A tryptophan on a strand of the target, small ribosomal subunit protein bS6, lies between a patch of aliphatic side chains and a methionine-bearing helix. A 65-residue minibinder covers this site with its second and third helices. All structures and binding outcomes here are computational estimates, and none has been measured.

Target: MRHYEIILLIHPDQSEQVPAMLERYKGMIAAGGGKVHRVEDWGRRQLAYLINKLSKAHYLCVNIEADQAVMAELEHAFKFNDAVLRHLTVHKKKAVTGPSAMMKTVEREEFRKASQAGNQTTAPAASPADHAAAPASADRS

Starting binder: NEFEKLKKEFRKKAEKFVKDSREKKGLNDFEIFGALIIFLIENPKYPDEEKSEMKDVFFEVLEEQ

Structure prediction before any mutation:
Amino acid sequence: MRHYEIILLIHPDQSEQVPAMLERYKGMIAAGGGKVHRVEDWGRRQLAYLINKLSKAHYLCVNIEADQAVMAELEHAFKFNDAVLRHLTVHKKKAVTGPSAMMKTVEREEFRKASQAGNQTTAPAASPADHAAAPASADRS
Amino acid sequence: NEFEKLKKEFRKKAEKFVKDSREKKGLNDFEIFGALIIFLIENPKYPDEEKSEMKDVFFEVLEEQ
Repeated sequence: MRHYEIILLIHPDQSEQVPAMLERYKGMIAAGGGKVHRVEDWGRRQLAYLINKLSKAHYLCVNIEADQAVMAELEHAFKFNDAVLRHLTVHKKKAVTGPSAMMKTVEREEFRKASQAGNQTTAPAASPADHAAAPASADRS
Repeated sequence: NEFEKLKKEFRKKAEKFVKDSREKKGLNDFEIFGALIIFLIENPKYPDEEKSEMKDVFFEVLEEQ
């Protein structure tokens, strides 16, 4: 058994399929006697440059313990799944269970949004679409 | 050794890449990290085991800047 970190860039139109894909990979890992130590969903993110003519990808970062046979099965599954645009598998010396730097950024974004929503004194008063108490037909901007 | 020299060279390139990406292109950390991932996937000169350490070096650069 070796420790791996797998980063998947998934087609942005397949974000709704990510939970099902993840459950399938977890099943393959468990069936081979492996373990999943950490799953991070970084969400759909803008790319610095196009890949496969796409400007966005859905990022997953998964840390596992598996043998080479399981890893070969996973890499084959990634290669033949059109939704997986790119994958990177790297070896780790030990199990990784704490949040990555990227996941800490995701968590800060979510915390900031929750805090701003709770702290916003202008809760939405600034949203013109939401402010159409009467249909917008009566008010021109 | 050869790998330690490669890591130091990579760190310098990563520092410049991160700085330029932020200052000249206004990229966020996900865009910058994604570019690294694609670079590592598509650049065969880095051995697979060493790519993990390269990724870790890159995270250090992102956190420092």

## Candidate 1: F30D

The binder's F30, in helix 2, rests against target W42, R45, M102, T105 and V106. With aspartate there, predicted affinity is lower than for the start. No reliable pose emerges, probably because a small, charged group cannot replace a ring in this largely nonpolar pocket.

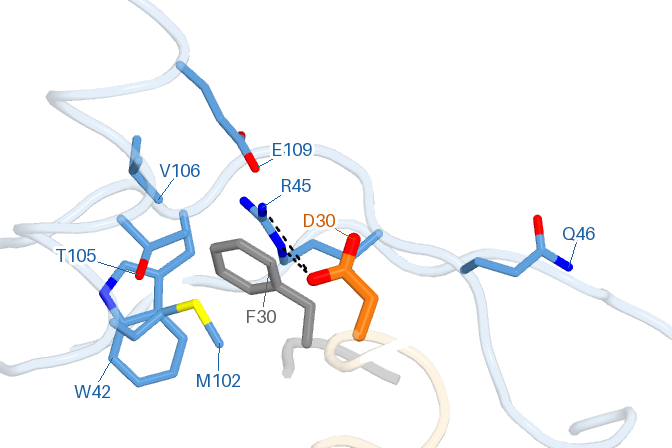
F30D, with the old side chain gray, the new one orange, and target residues including W42 and M102 blue. Each close-up shows one of several predicted models, with close polar atoms joined by dashes; the text goes by what most predictions agree on, which may be fewer bonds.

## Candidate 2: I38M

I38, also in helix 2, touches target L9, Y49 and I51. Methionine is predicted to be neutral and is not kept. It trades target L9 for R86, apparently an even exchange.

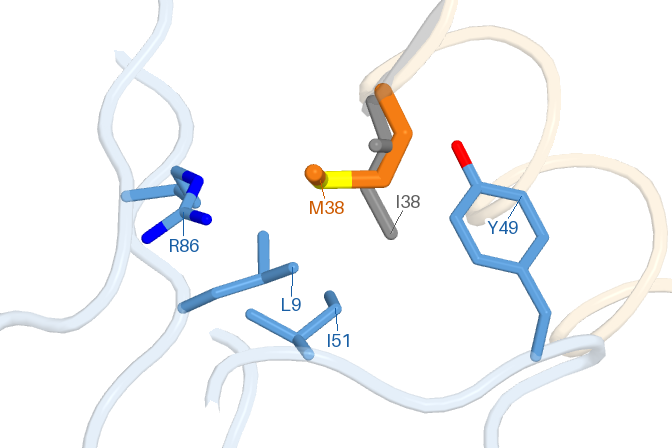
I38M beside target L9, Y49, I51 and R86.

## Candidate 3: I38F+K55N

I38 changes along with helix 3's K55, which pairs with target E5 but sits near the positive K92. Predicted affinity is about the same, so the start stands. F38 meets target R86 and N55 meets V90; relief from repulsion may offset the lost salt bridge.

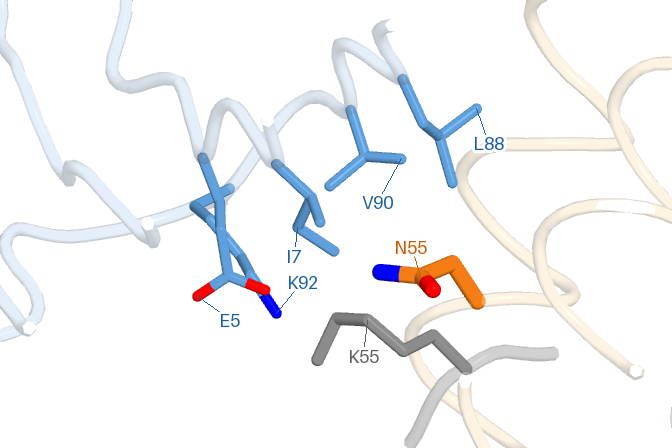
K55N near target E5, V90 and K92.

## Candidate 4: E31Q+I37L

In helix 2, E31 contacts target Q46 and A48, and I37 contacts I7 and L88. This candidate is expected to be a stronger binder and becomes the best design so far. Q31 adds a hydrogen bond to the target's L47 backbone, L37 also reaches L9, and the binder's F30 backbone bonds to target Y59. Either substitution could be responsible.

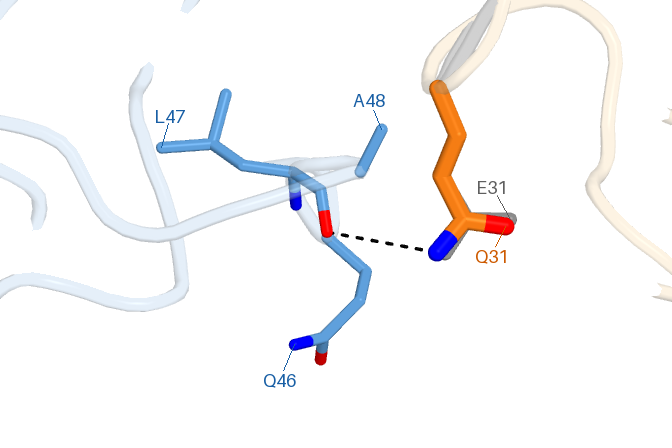
E31Q alongside target Q46, L47 and A48.

## Candidate 5: I38Y

I38 now lies against target Y49, I51 and R86. Tyrosine is computed to be strongly unfavorable, leaving no dependable pose. Its rigid ring and polar hydroxyl may fit poorly where flexible methionine was tolerated.

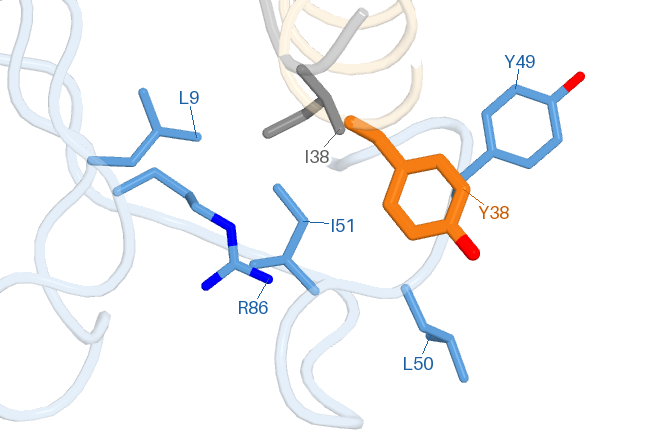
I38Y near target Y49, I51 and R86.

## Candidate 6: L37W+E63Q

L37 sits on target I7, L9 and L88, while helix 3's E63 touches A101 and pairs with K104. Predicted affinity is much lower. W37 also reaches target R86 and H87, but the binder shifts, losing the K104 salt bridge and Q31's hydrogen bond. Excess bulk, the missing charge or both may be the cause.

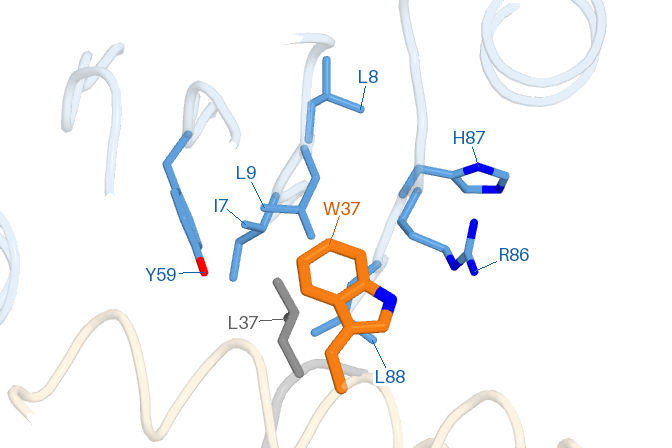
L37W with target I7, L9, R86 and L88.

## Candidate 7: L27V

L27, in a binder loop, only grazes target A48. Valine is predicted to be highly deleterious. It makes no lasting contact, and binder F30, L37 and I38 each lose an interaction. So slight an original contact hardly explains this; perhaps branching near the backbone reshapes the loop.

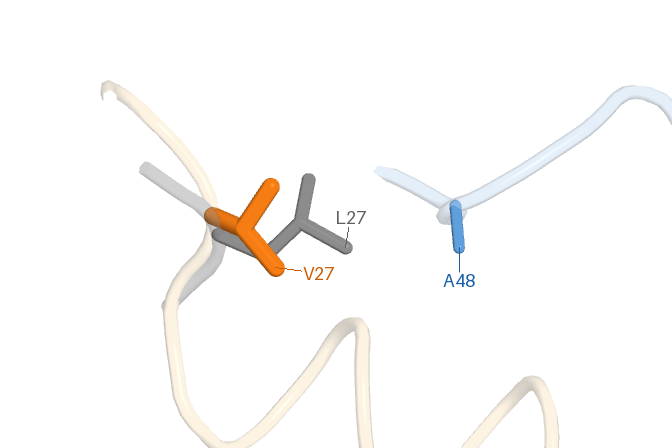
L27V near target A48.

## Candidate 8: F30W+I41Q

F30 occupies the pocket by target W42, and I41, further along helix 2, covers target R86, H87 and L88. A much weaker binder is expected. The pose moves, W30 misses target W42, and Q41 only skims R86 and H87. An oversized ring and lost hydrophobic cover could both contribute.

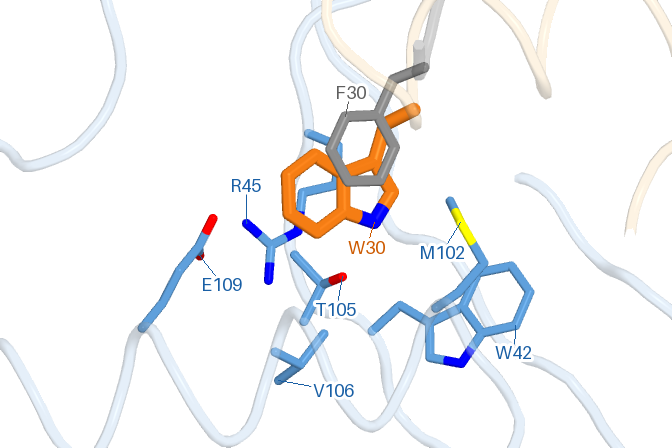
F30W among target W42, R45, M102 and V106.

## Candidate 9: Q31S

Q31 lies along target Q46 to A48 and bonds to the L47 backbone. Serine is computed to be unfavorable. It bonds to the target's Q46 backbone instead and packs only against A48, suggesting it is too short to cover this stretch.

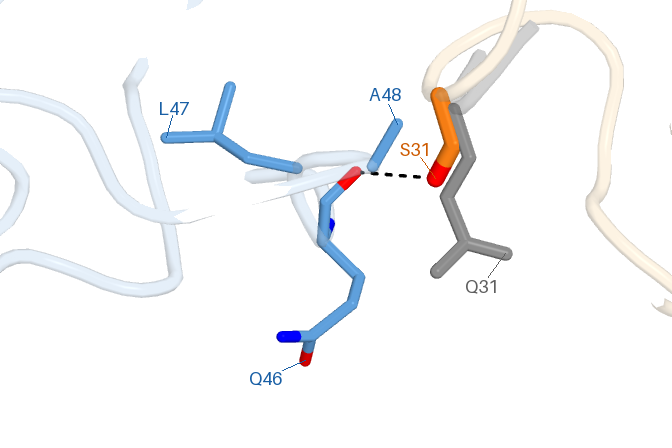
Q31S beside target Q46, L47 and A48.

## Candidate 10: F30I

Isoleucine replaces the ring between target W42 and the target helix. Predicted affinity is lower. I30 retains target R45, M102 and V106 but loses W42, T105 and the Y59 bond, so hydrophobicity alone seems insufficient.

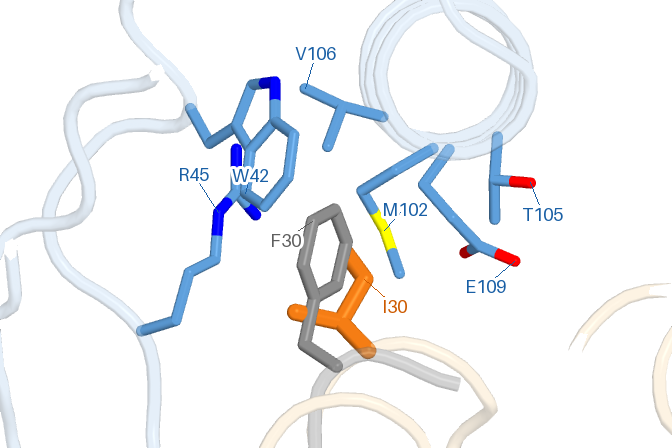
F30I with target W42, M102, T105 and V106.

## Candidate 11: F59L

F59, in helix 3, contacts target S100, A101 and M102. Leucine is predicted to be highly beneficial and joins the best design so far. It keeps A101 and M102, while binder L37 exchanges target L9 and L88 for Y59. The smaller side chain may let the helices settle better, though the contacts do not explain so large a gain.

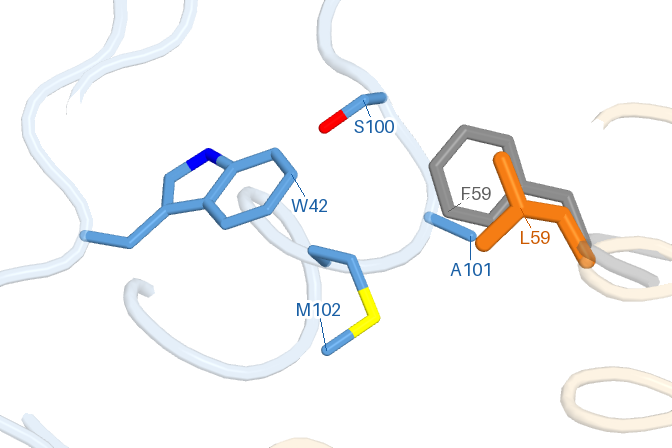
F59L near target S100, A101 and M102.

## Candidate 12: F30N+E42R

F30 fills its pocket, and helix 2's E42 forms a salt bridge with target R86. Together the substitutions are computed to be very unfavorable, and the binder cannot be placed reliably. Asparagine probably underfills the pocket, while arginine may repel R86.

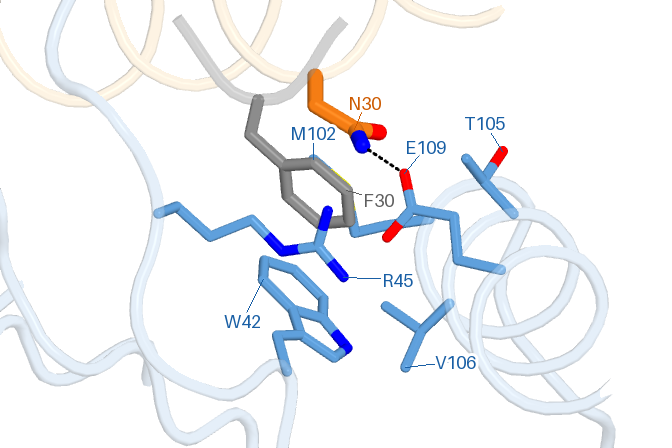
F30N among target W42, R45 and M102.

## Candidate 13: I38F+D56S

I38 touches target L9, Y49 and I51, and helix 3's D56 pairs with target K92. Predicted affinity is far lower. In the shifted pose, F38 has no stable partner and S56 only brushes target V90 and K92. Phenylalanine was tolerated in candidate 3, which may implicate the lost salt bridge, although the surrounding sequence differs.

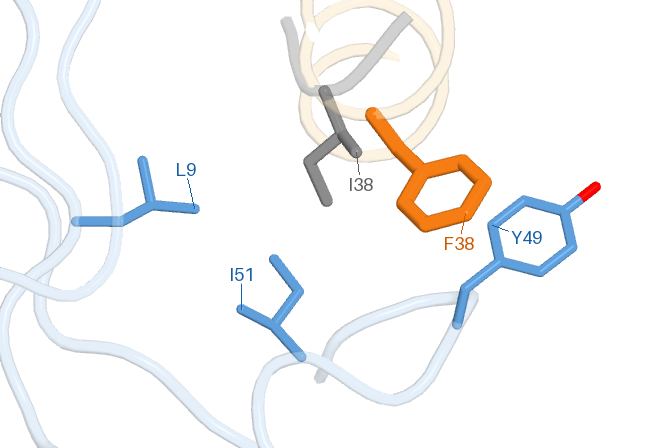
I38F beside target L9, Y49 and I51.

## Candidate 14: L40R

Helix 2's L40 leans on target L88. With arginine, the design is expected to be a far weaker binder. R40 still reaches L88, but binder I41 loses target H87 and binder L59 loses M102. A long, charged side chain may disturb the nonpolar packing nearby.

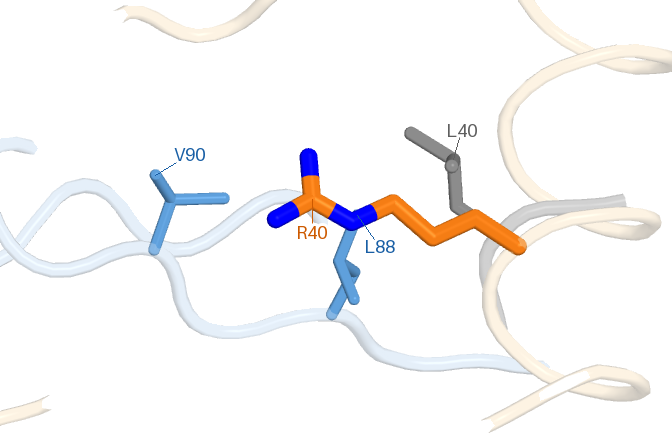
L40R near target L88 and V90.

## Candidate 15: F3M+D48S

F3, in helix 1, has no consistent target contact, and helix 3's D48 lightly touches target T89, V90 and H91. Predicted affinity is higher, and both substitutions are carried forward. S48 hydrogen-bonds to the target's H91 backbone, while binder E49 bonds to H91 and regains a salt bridge with target R2. M3 stays off the interface, making serine the likelier contributor, though neither is tested alone.

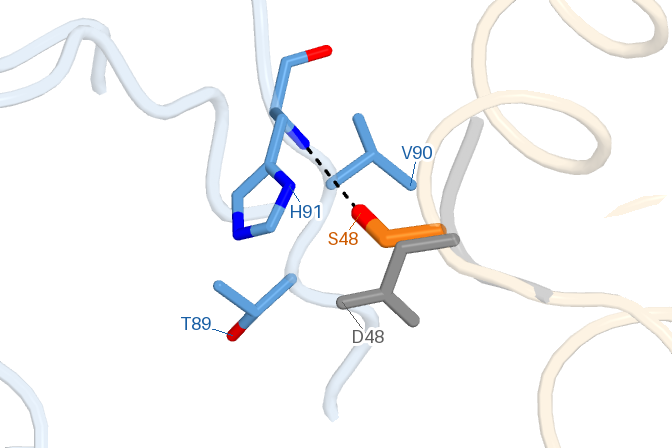
D48S alongside target T89, V90 and H91.

## Candidate 16: F30L+K55A

This pair replaces the ring beside target W42 and the lysine paired with target E5. It is predicted to be strongly deleterious. L30 keeps the pocket neighbors but loses the bond to target Y59, A55 touches V90 without a salt bridge, and binder Q31 releases target L47. Poorer pocket filling and lost charge pairing are both plausible causes.

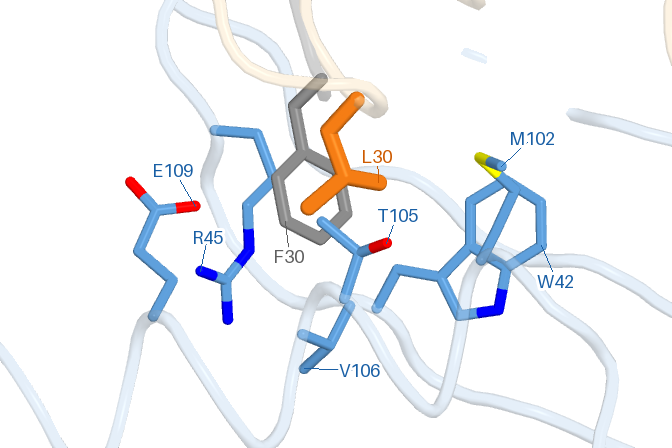
F30L with target W42, R45, M102 and V106.

## Candidate 17: F33M+D56P

Helix 2's F33 nestles against target I7, W42 and M102, while D56 pairs with target K92. The combination is computed to be highly unfavorable. M33 keeps those neighbors and adds target Y59, but P56 touches only V90 and the binder shifts. Proline may distort helix 3 besides removing the salt bridge; methionine's share is unknown.

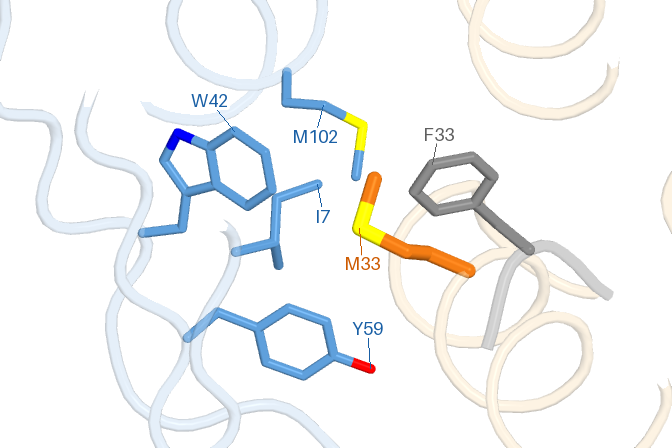
F33M among target I7, W42, Y59 and M102.

## Candidate 18: Q31K+I41Q

Q31 bonds to the target's L47 backbone, and I41 covers target R86 to L88. Predicted affinity is much lower, with no trustworthy pose. Both candidates containing I41Q fare poorly, hinting that this position needs a nonpolar side chain, but lysine could also disrupt the backbone bond.

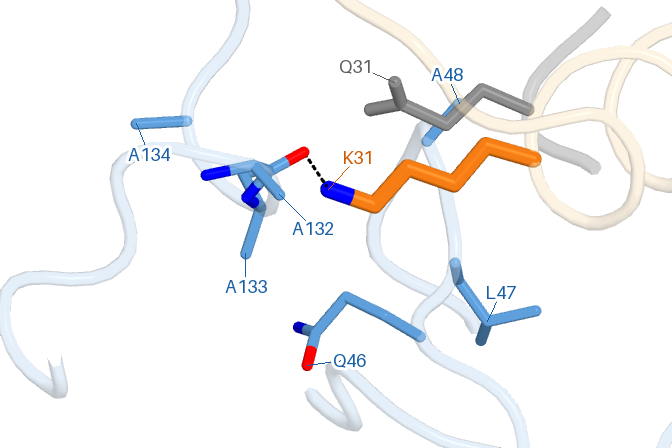
Q31K with target Q46, L47 and A48.

## Candidate 19: I38M

In the best design so far, I38 touches target Y49 and I51. Methionine leaves predicted affinity essentially unchanged, and isoleucine stays. M38 adds contact with target R86 while binder E42 loses its salt bridge there, changes that may cancel.

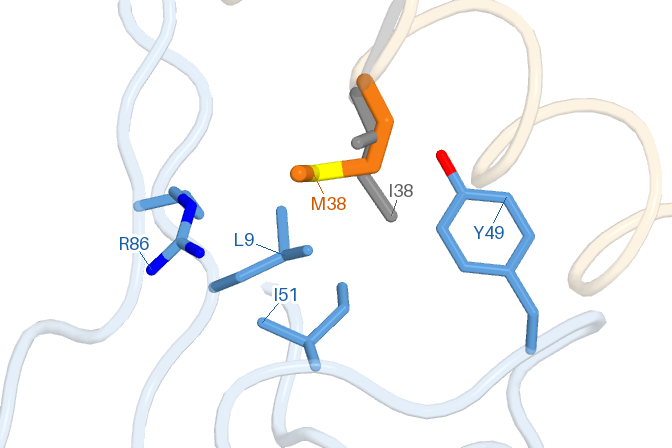
I38M near target Y49, I51 and R86.

## What the target favors

The best design overall is candidate 15, carrying F3M+E31Q+I37L+D48S+F59L. It is expected to be a much stronger binder than the start, and its interface is modelled with confidence.

Final binder: NEMEKLKKEFRKKAEKFVKDSREKKGLNDFQIFGALLIFLIENPKYPSEEKSEMKDVFLEVLEEQ

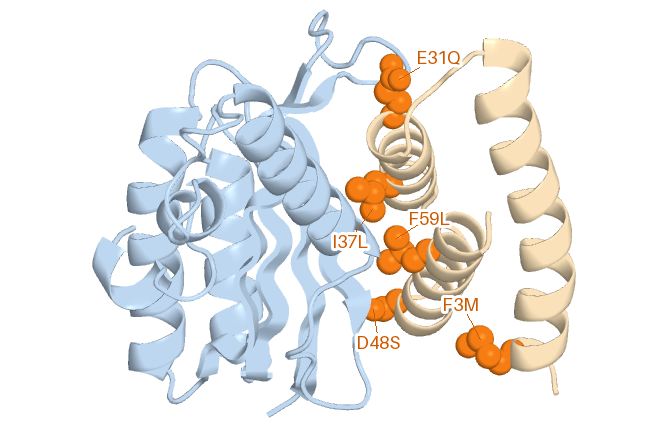
The final complex, with the target pale blue, the binder pale orange and side chains that differ from the start as orange spheres.

The predictions favor a hydrophobic face on helix 2, anchored by F30 between target W42 and the helix bearing M102. Binder F33, L37, L40 and I41 extend that face over the target's strands, and position 38 accepts isoleucine or methionine. On helix 3, leucine is preferred to phenylalanine at 59, against target A101 and M102.

Around this core, the favored design hydrogen-bonds to the target's backbone, through Q31 to L47 and through S48 and S52 to H91. Binder E42, E49, K55, D56 and E63 pair with target R86, R2, E5, K92 and K104 respectively, though no candidate isolates the value of one salt bridge.

The predictions argue against replacing F30, and against valine at 27, serine at 31, tyrosine at 38 and arginine at 40. Tryptophan at 37, glutamine at 41 and the loss of D56 also look unfavorable, on the less certain evidence of paired substitutions.